# Interface changes in a nanobody designed against a methionine transporter subunit

The binder covers a surface of the gammaproteobacterial DL-methionine transporter ATP-binding subunit made up of a short helix near the N-terminus, neighbouring strands, a loop and the C-terminal end of the chain shown. Acidic and basic side chains lie among aromatic and aliphatic ones on this surface.

Target sequence: MDLSIPEDYQVRLQPTRVAGSYPLVRLEFTGATVDAPLMTQIARKYNIDVSILSSDLDYAGGVKFGMMVAEIFGNADDDEAAIRYLRENNVKVEVLGYVL

The binder is a 118-residue nanobody with the starting sequence: QVQLVETGGGLVQPGGSLKLSCAASGSISSFFRMGWYRQAPGKQRELVATMNNDGVIYSEDSVKGRFTISRDNAKNTVYLQMNSLKPEDTAVYYCNALRRGIYEESYWGQGTQVTVSS

The two are predicted to dock like this:
Amino acid sequence: MDLSIPEDYQVRLQPTRVAGSYPLVRLEFTGATVDAPLMTQIARKYNIDVSILSSDLDYAGGVKFGMMVAEIFGNADDDEAAIRYLRENNVKVEVLGYVL
Amino acid sequence: QVQLVETGGGLVQPGGSLKLSCAASGSISSFFRMGWYRQAPGKQRELVATMNNDGVIYSEDSVKGRFTISRDNAKNTVYLQMNSLKPEDTAVYYCNALRRGIYEESYWGQGTQVTVSS
């Protein structure tokens, strides 16, 4: 089930990273996702900010599951490292584009 | 409430120039990015140029070398200098400003018509 992206973000979304843009990502948390405070961890580890545009998350049976759409604000290397870290912790990450 | 007002549009011959202005009702230093988009009849609104508050500029390939974005923080105004205009530049030009809050807060002007007659 797709979370909605505000129309304004859709207008500003670019298919590739250009100067001044930031990745917009869809995150999926599943039963395989590592049970840890991943969003705060990436902020501290990679000196990035995260803006959560929408989420539909639940925590049941000892697992977090659901979907989140967020924008990640760092330089290109830090953003990529943050995304890699999430994937290494079994978050499904889809880059929807780059918001300018 | 932030309001953005575009001015400077009009009718111009191919090869001509126009300078668009976007005046903000508040300090533009509070926006982390300002920019210009355009929408031609029957087309989707497309990015033209942006400027971040740190001075980083992006311009679409189709306008590089012809269009220059600039700002005057004291006047709360962002500009688009448009040179060597072509008929394909005909569009409504929109100013956009972004402020970072809980979400990115986006503001749009109502647009100014640019017509390049051939």

Numbering runs sequentially along each chain and follows no antibody scheme; CDR1, CDR2 and CDR3 are the nanobody's variable loops. All structures and outcomes here are computed predictions, untested by experiment. Each variant is made from, and compared with, the best design so far, called the reference.

1. Asparagine is put in place of Arg33, a CDR1 residue that touches target Leu100, hydrogen bonds to the backbone of target Gly20 and lies near the like charge of target Arg12. For the binder in complex with the target, this is a predicted affinity-reducing change, and the starting design remains the reference. The variant cannot be placed reliably on the target, so it is only a guess that asparagine is too short to replace arginine's contacts.

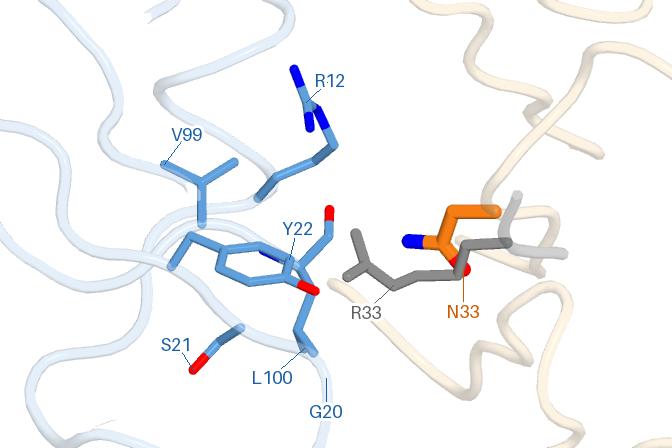
Asparagine in place of binder Arg33 near target Arg12, Gly20 and Leu100, with the old side chain gray, the new one orange and target residues blue. In every panel, a dashed line is a polar contact in that particular model; the text follows the consensus of the predictions, so the two can differ.

2. Asparagine stands in place of Leu98, a CDR3 residue resting against target Arg12. Introducing it greatly raises predicted affinity, and the variant becomes the reference. Asn98 hydrogen bonds to that arginine, suggesting that a polar amide suits this charged neighbour better than a hydrocarbon does. Binder Tyr37 also gains a hydrogen bond to target Arg12, while binder Arg33 trades its bond to target Gly20 for a salt bridge with target Glu71 and contact with target Val99.

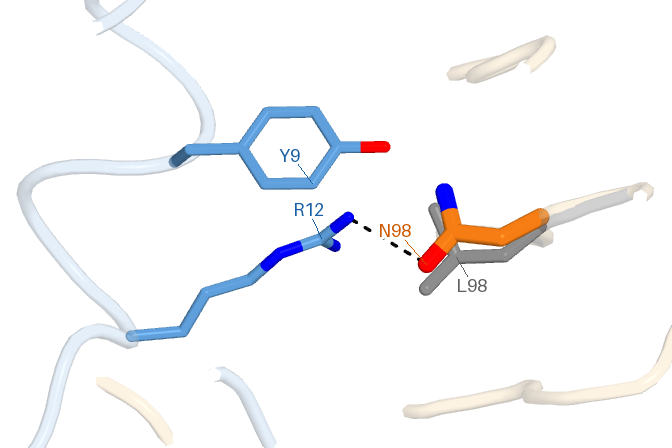
Asparagine in place of binder Leu98 near target Tyr9 and Arg12, with the old binder laid onto the new pose.

3. Glutamine goes in place of Arg33, which now pairs with target Glu71 and lies against target Val99 and Leu100. The result for modelled binding is a loss relative to the reference, so arginine stays. Gln33 only grazes target Gly20 and Leu100, the binder shifts, and its Tyr37 loses the hydrogen bond to target Arg12. A shorter, neutral side chain cannot keep the salt bridge, which probably contributes.

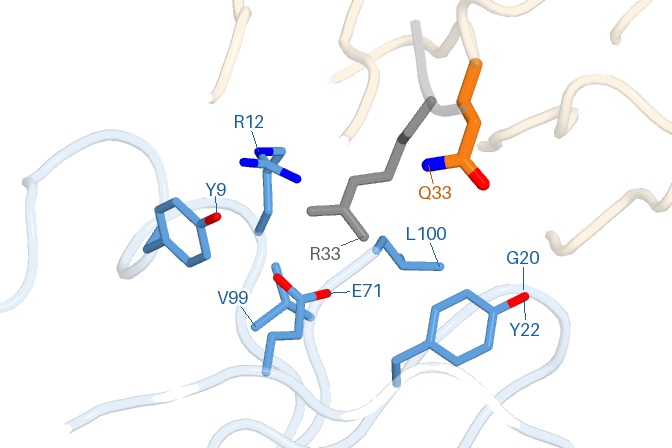
Glutamine in place of binder Arg33, with target Arg12, Gly20, Glu71, Val99 and Leu100.

4. Phenylalanine is put in place of Glu104 in CDR3. The glutamate hydrogen bonds to target Tyr9, pairs backbones with target Ile52, and touches the target's Ser51, Leu53 and similarly charged Glu71. In silico, the change should lower affinity, and it is not kept. Phe104 retains the backbone pairing and touches target Tyr9 and Leu53, but the hydrogen bond to Tyr9 and the other contacts disappear. These losses apparently outweigh any relief from charge repulsion.

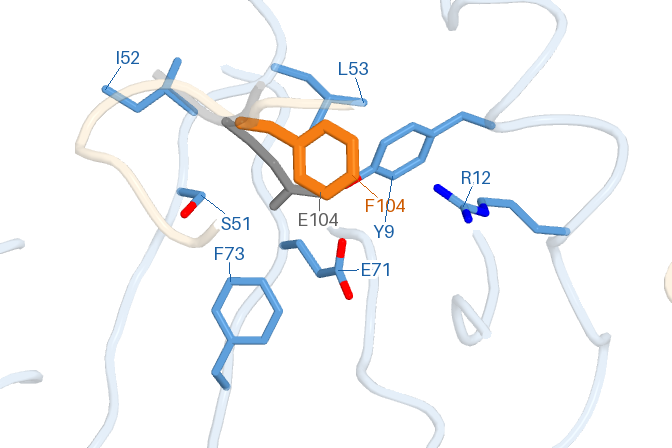
Phenylalanine in place of binder Glu104, with target Tyr9, Ser51, Ile52, Leu53 and Glu71.

5. Leucine is tried in place of Arg33, the partner of target Glu71, Val99 and Leu100. Binding drops sharply, per the model, and the reference stands. No dependable bound arrangement emerges. Leucine could in principle suit the two aliphatic neighbours, but it lacks the reach and charged tip that seem to matter here.

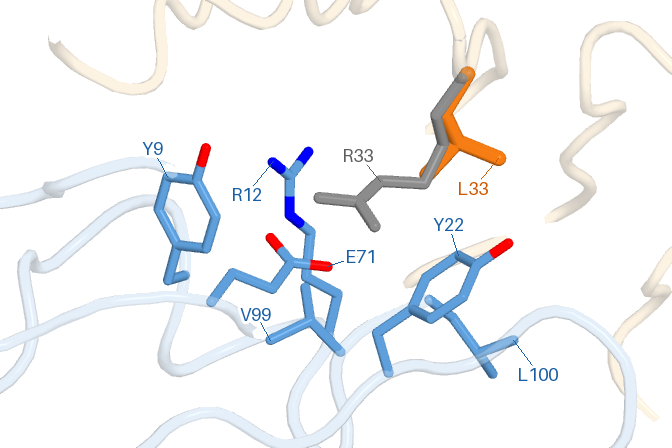
Leucine in place of binder Arg33, laid onto the earlier design's pose near target Glu71, Val99 and Leu100.

6. Leucine stands in place of Thr50, a CDR2 residue that scarcely reaches target Leu100. In the modelled complex this is an affinity-enhancing change, and it is carried forward. Leu50 lies against target Arg12 and Leu100, probably filling space that threonine leaves open. Binder Arg33 gains hydrogen bonds to the backbone of target Val99 and Leu100, although binder Asn52 and Asn96 lose theirs to target Gly20 and Arg12, respectively.

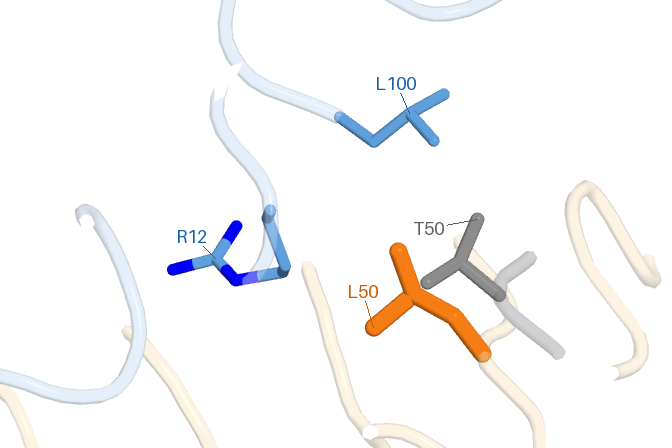
Leucine in place of binder Thr50, with target Arg12 and Leu100.

7. Leucine goes in place of the binder's Arg100, which sits in CDR3 against target Phe73. Introducing it lowers predicted affinity steeply, and the change is dropped. The variant's position on the target is uncertain. Arginine's flat, positive end can interact favorably with an aromatic ring, and a branched hydrocarbon may be a poor substitute.

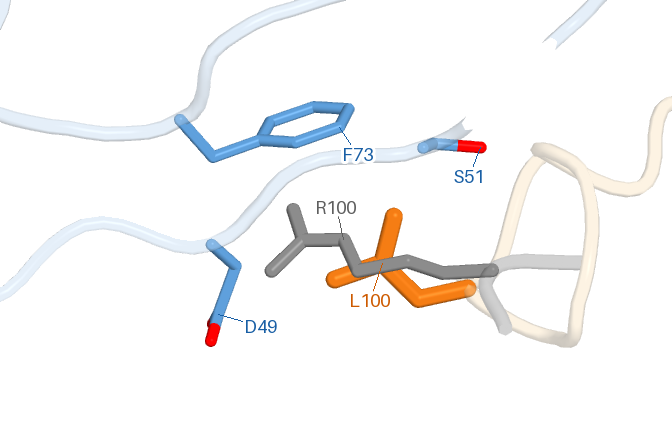
Leucine in place of binder Arg100, with target Asp49, Ser51 and Phe73.

8. Asparagine is put in place of Phe32, a CDR1 residue that also touches target Phe73. The result for computed binding is a gain, making this variant the reference. Asn32 hardly meets the target ring. Binder Glu104 gives up contact with target Glu71 and Phe73, and gains a backbone hydrogen bond to target Ser51 and contact with target Ile52. The new residue's own contacts do not explain the gain, but a smaller side chain may let CDR3 settle better along the strand.

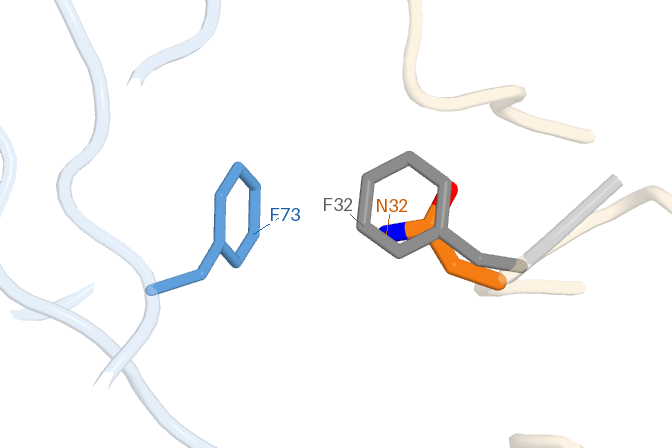
Asparagine in place of binder Phe32, with target Phe73.

9. Glutamate stands in place of Asn98, which by now hydrogen bonds to target Asp8 and Arg12 and touches target Tyr9. In silico, this should lower affinity considerably, so asparagine is retained. Glu98 forms a salt bridge with target Arg12 but brings negative charge close to target Asp8, and binder Arg45 loses its salt bridge with target Glu7. A neutral amide probably fits better because it can serve both of the oppositely charged neighbours.

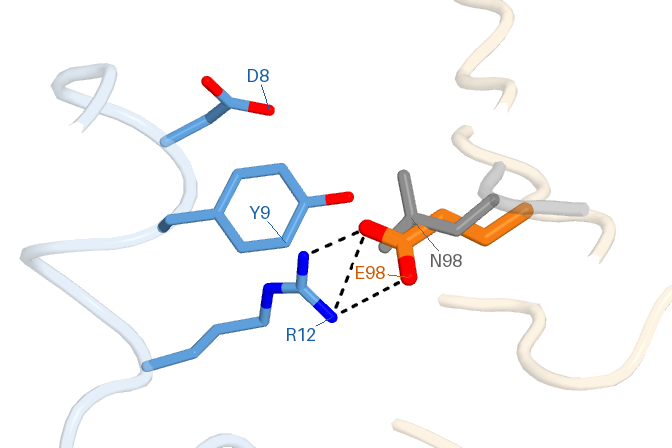
Glutamate in place of binder Asn98, with target Asp8, Tyr9 and Arg12.

10. Glutamate is tried in place of the binder's Arg100, which rests on target Phe73. Modelled binding falls far below that of the reference, which is kept. The model offers no trustworthy placement from which to read contacts. Glutamate presumably forfeits arginine's interaction with the ring, as leucine would, and nearby target Asp49 may also repel it.

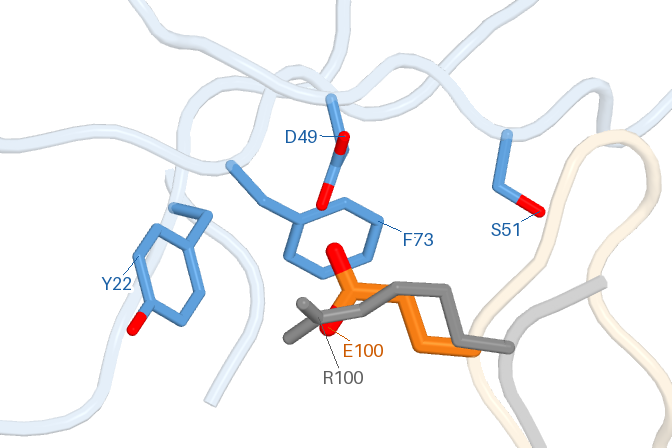
Glutamate in place of binder Arg100, laid onto the earlier design's pose near target Asp49, Ser51 and Phe73.

11. Phenylalanine goes in place of Ile102, a CDR3 residue whose backbone hydrogen bonds to that of target Ile52. For the complex, the change is predicted to be roughly affinity-neutral, and the reference keeps isoleucine. Phe102 preserves the bond and adds packing against the same target residue. This position therefore appears to contribute mainly through its backbone.

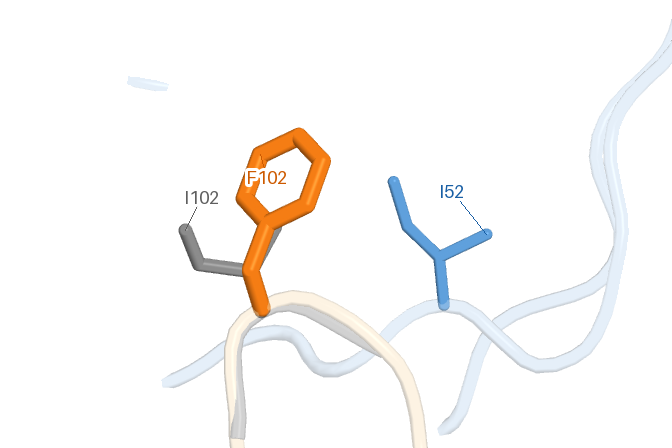
Phenylalanine in place of binder Ile102, with target Ile52.

12. Tyrosine is put in place of Leu50, which contacts target Arg12 and Leu100. Introducing it greatly lowers the expected affinity, and leucine stays. Tyr50 touches the same residues, and binder Tyr37 even gains a hydrogen bond to the backbone of target Asp8, so the contacts do not account for the loss. The rigid, hydroxyl-bearing ring may be too bulky for the space.

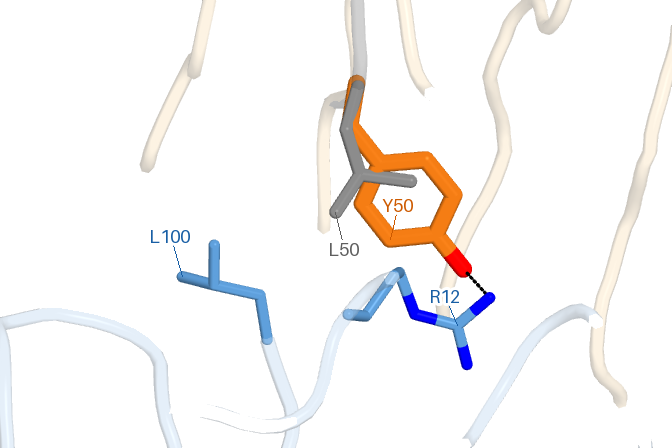
Tyrosine in place of binder Leu50, with target Arg12 and Leu100.

13. Lysine stands in place of Arg33, which forms a salt bridge with target Glu71 and hydrogen bonds to the backbone of target Val99 and Leu100. The result for predicted binding is a large loss, leaving the reference unchanged. Lys33 bonds to the backbone of target Gly20 and Leu100 but no longer engages target Glu71 or Val99. Positive charge alone seems insufficient, perhaps because arginine's broad guanidinium group can span partners that a single amine cannot.

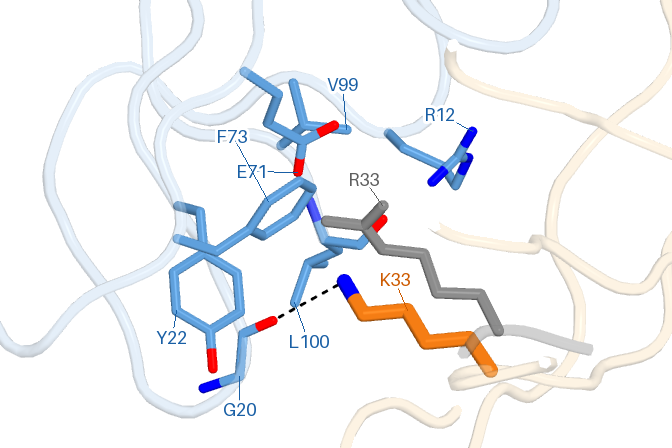
Lysine in place of binder Arg33, with target Gly20, Glu71, Val99 and Leu100.

14. Tryptophan goes in place of Arg33, which links target Glu71 with target Val99 and Leu100. In silico, affinity should fall markedly, and the change is discarded. How this variant would sit on the target is unresolved. The indole ring offers bulk and one hydrogen-bond donor but no charge, and is unlikely to reproduce arginine's polar network.

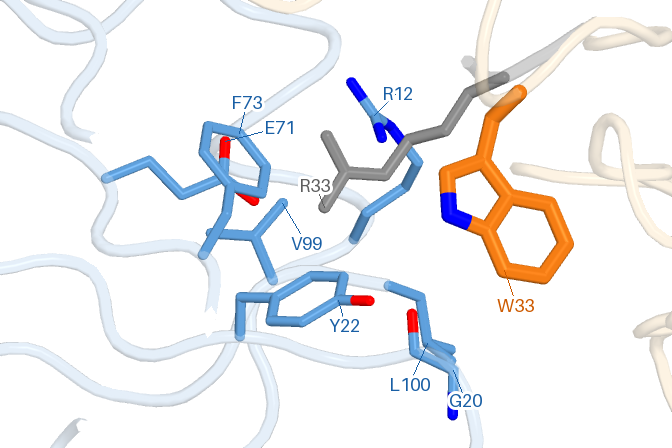
Tryptophan in place of binder Arg33, laid onto the earlier design's pose near target Glu71, Val99 and Leu100.

15. Aspartate is tried in place of Tyr103, a CDR3 residue lying against target Ile52. Binding drops heavily, according to the model, so tyrosine remains. Asp103 makes only marginal contact with the isoleucine, and neighbouring binder Glu104 loses both its packing there and its backbone hydrogen bond to target Ser51. A short, charged side chain probably covers this hydrophobic spot poorly, loosening the adjacent loop.

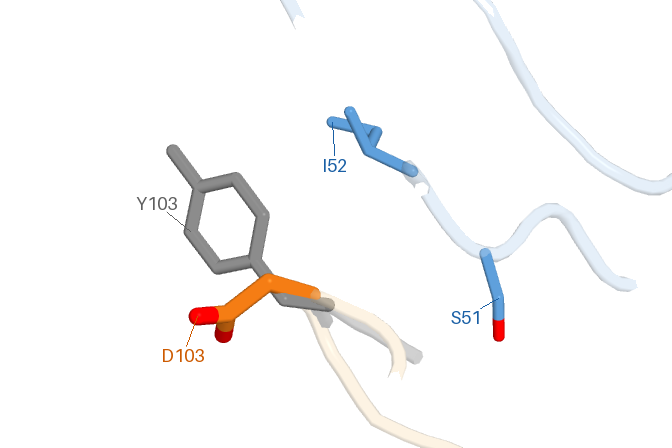
Aspartate in place of binder Tyr103, with target Ser51 and Ile52.

16. Isoleucine is put in place of Arg33, which bonds to target Glu71 and the target's C-terminal backbone. For the binder in complex, this is predicted to be a strongly affinity-reducing change, and it is not adopted. The computed complex is too uncertain to interpret. Like leucine, isoleucine has no side-chain group able to make those bonds, which is the likely cause.

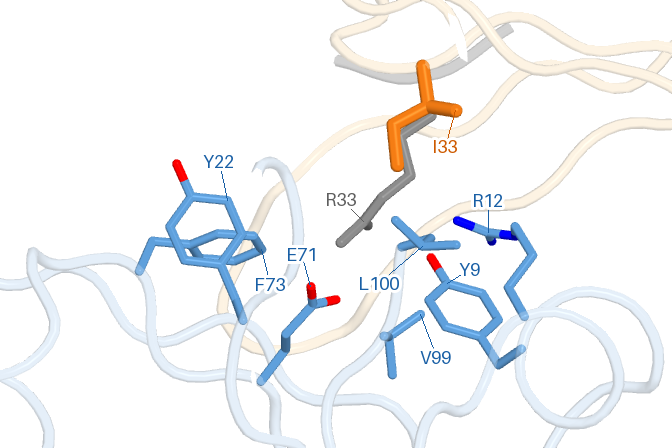
Isoleucine in place of binder Arg33, laid onto the earlier design's pose near target Glu71, Val99 and Leu100.

17. Lysine stands in place of Asn96, which touches and hydrogen bonds to target Asp8 from the base of CDR3. Introducing it lowers computed affinity substantially, and the reference is retained. Although opposite in charge to that aspartate, Lys96 finds no stable partner on the target. Binder Tyr37 loses its contacts with target Val11 and Arg12, and binder Arg33 its hydrogen bond to target Leu100, suggesting that the longer side chain disturbs the fit against the helix.

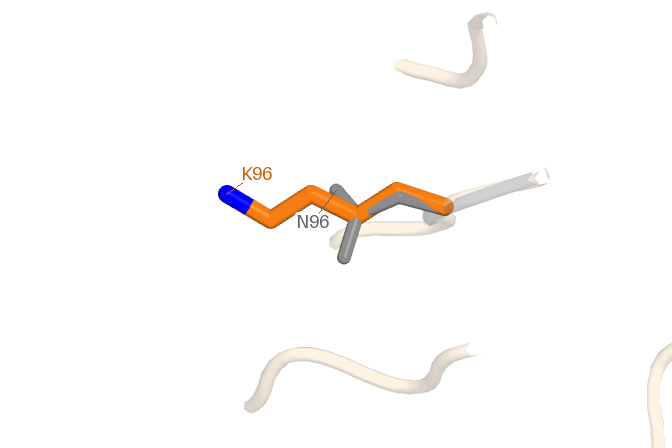
Lysine in place of binder Asn96, with the old binder laid onto the new pose.

The best design overall is variant 8, which carries asparagine in place of Phe32, leucine in place of Thr50 and asparagine in place of Leu98. It is predicted to bind far better than the starting design, and its interface is modelled with confidence.

Final sequence: QVQLVETGGGLVQPGGSLKLSCAASGSISSFNRMGWYRQAPGKQRELVALMNNDGVIYSEDSVKGRFTISRDNAKNTVYLQMNSLKPEDTAVYYCNANRRGIYEESYWGQGTQVTVSS

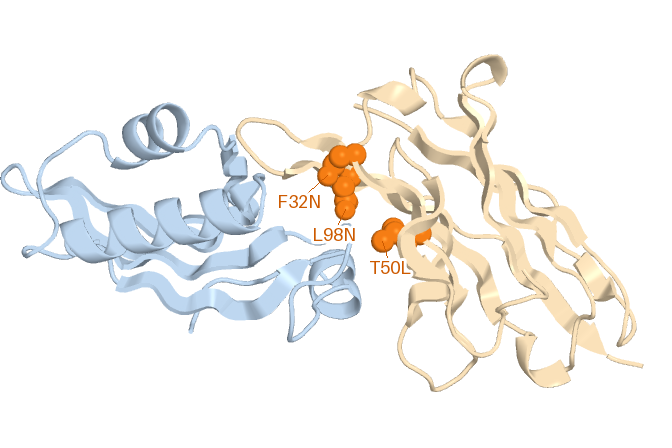
The whole final complex, with the target pale blue, the binder pale orange and the side chains that differ from the start as orange spheres.

At the target's helix, the predictions favor small, neutral hydrogen-bonding side chains: binder Asn96 for target Asp8, and binder Asn98 for both Asp8 and Arg12. The binder's framework residues Tyr37, Arg45, Leu47 and Trp108 also meet this helix, although no variant tests them. At the target's C-terminal end, they favor arginine at binder position 33, joining target Glu71 to the backbone of target Val99 and Leu100, together with a medium-sized aliphatic residue, leucine, at binder position 50.

Along the strands, the predictions favor binder Arg100 against target Phe73, binder Tyr103 over target Ile52, and binder Glu104 bonded to target Tyr9 while the CDR3 backbone pairs with the target's. Binder position 102 accepts either isoleucine or phenylalanine, and position 32 does better with asparagine than with phenylalanine.

The binder changes to avoid, on these predictions, are replacing Arg33, even with lysine, and placing tyrosine at 50, leucine or glutamate at 100, aspartate at 103 or phenylalanine at 104. Adding a charge simply to complement one on the helix is also disfavored, since both lysine at 96 and glutamate at 98 are expected to bind far more weakly than the asparagines they replace.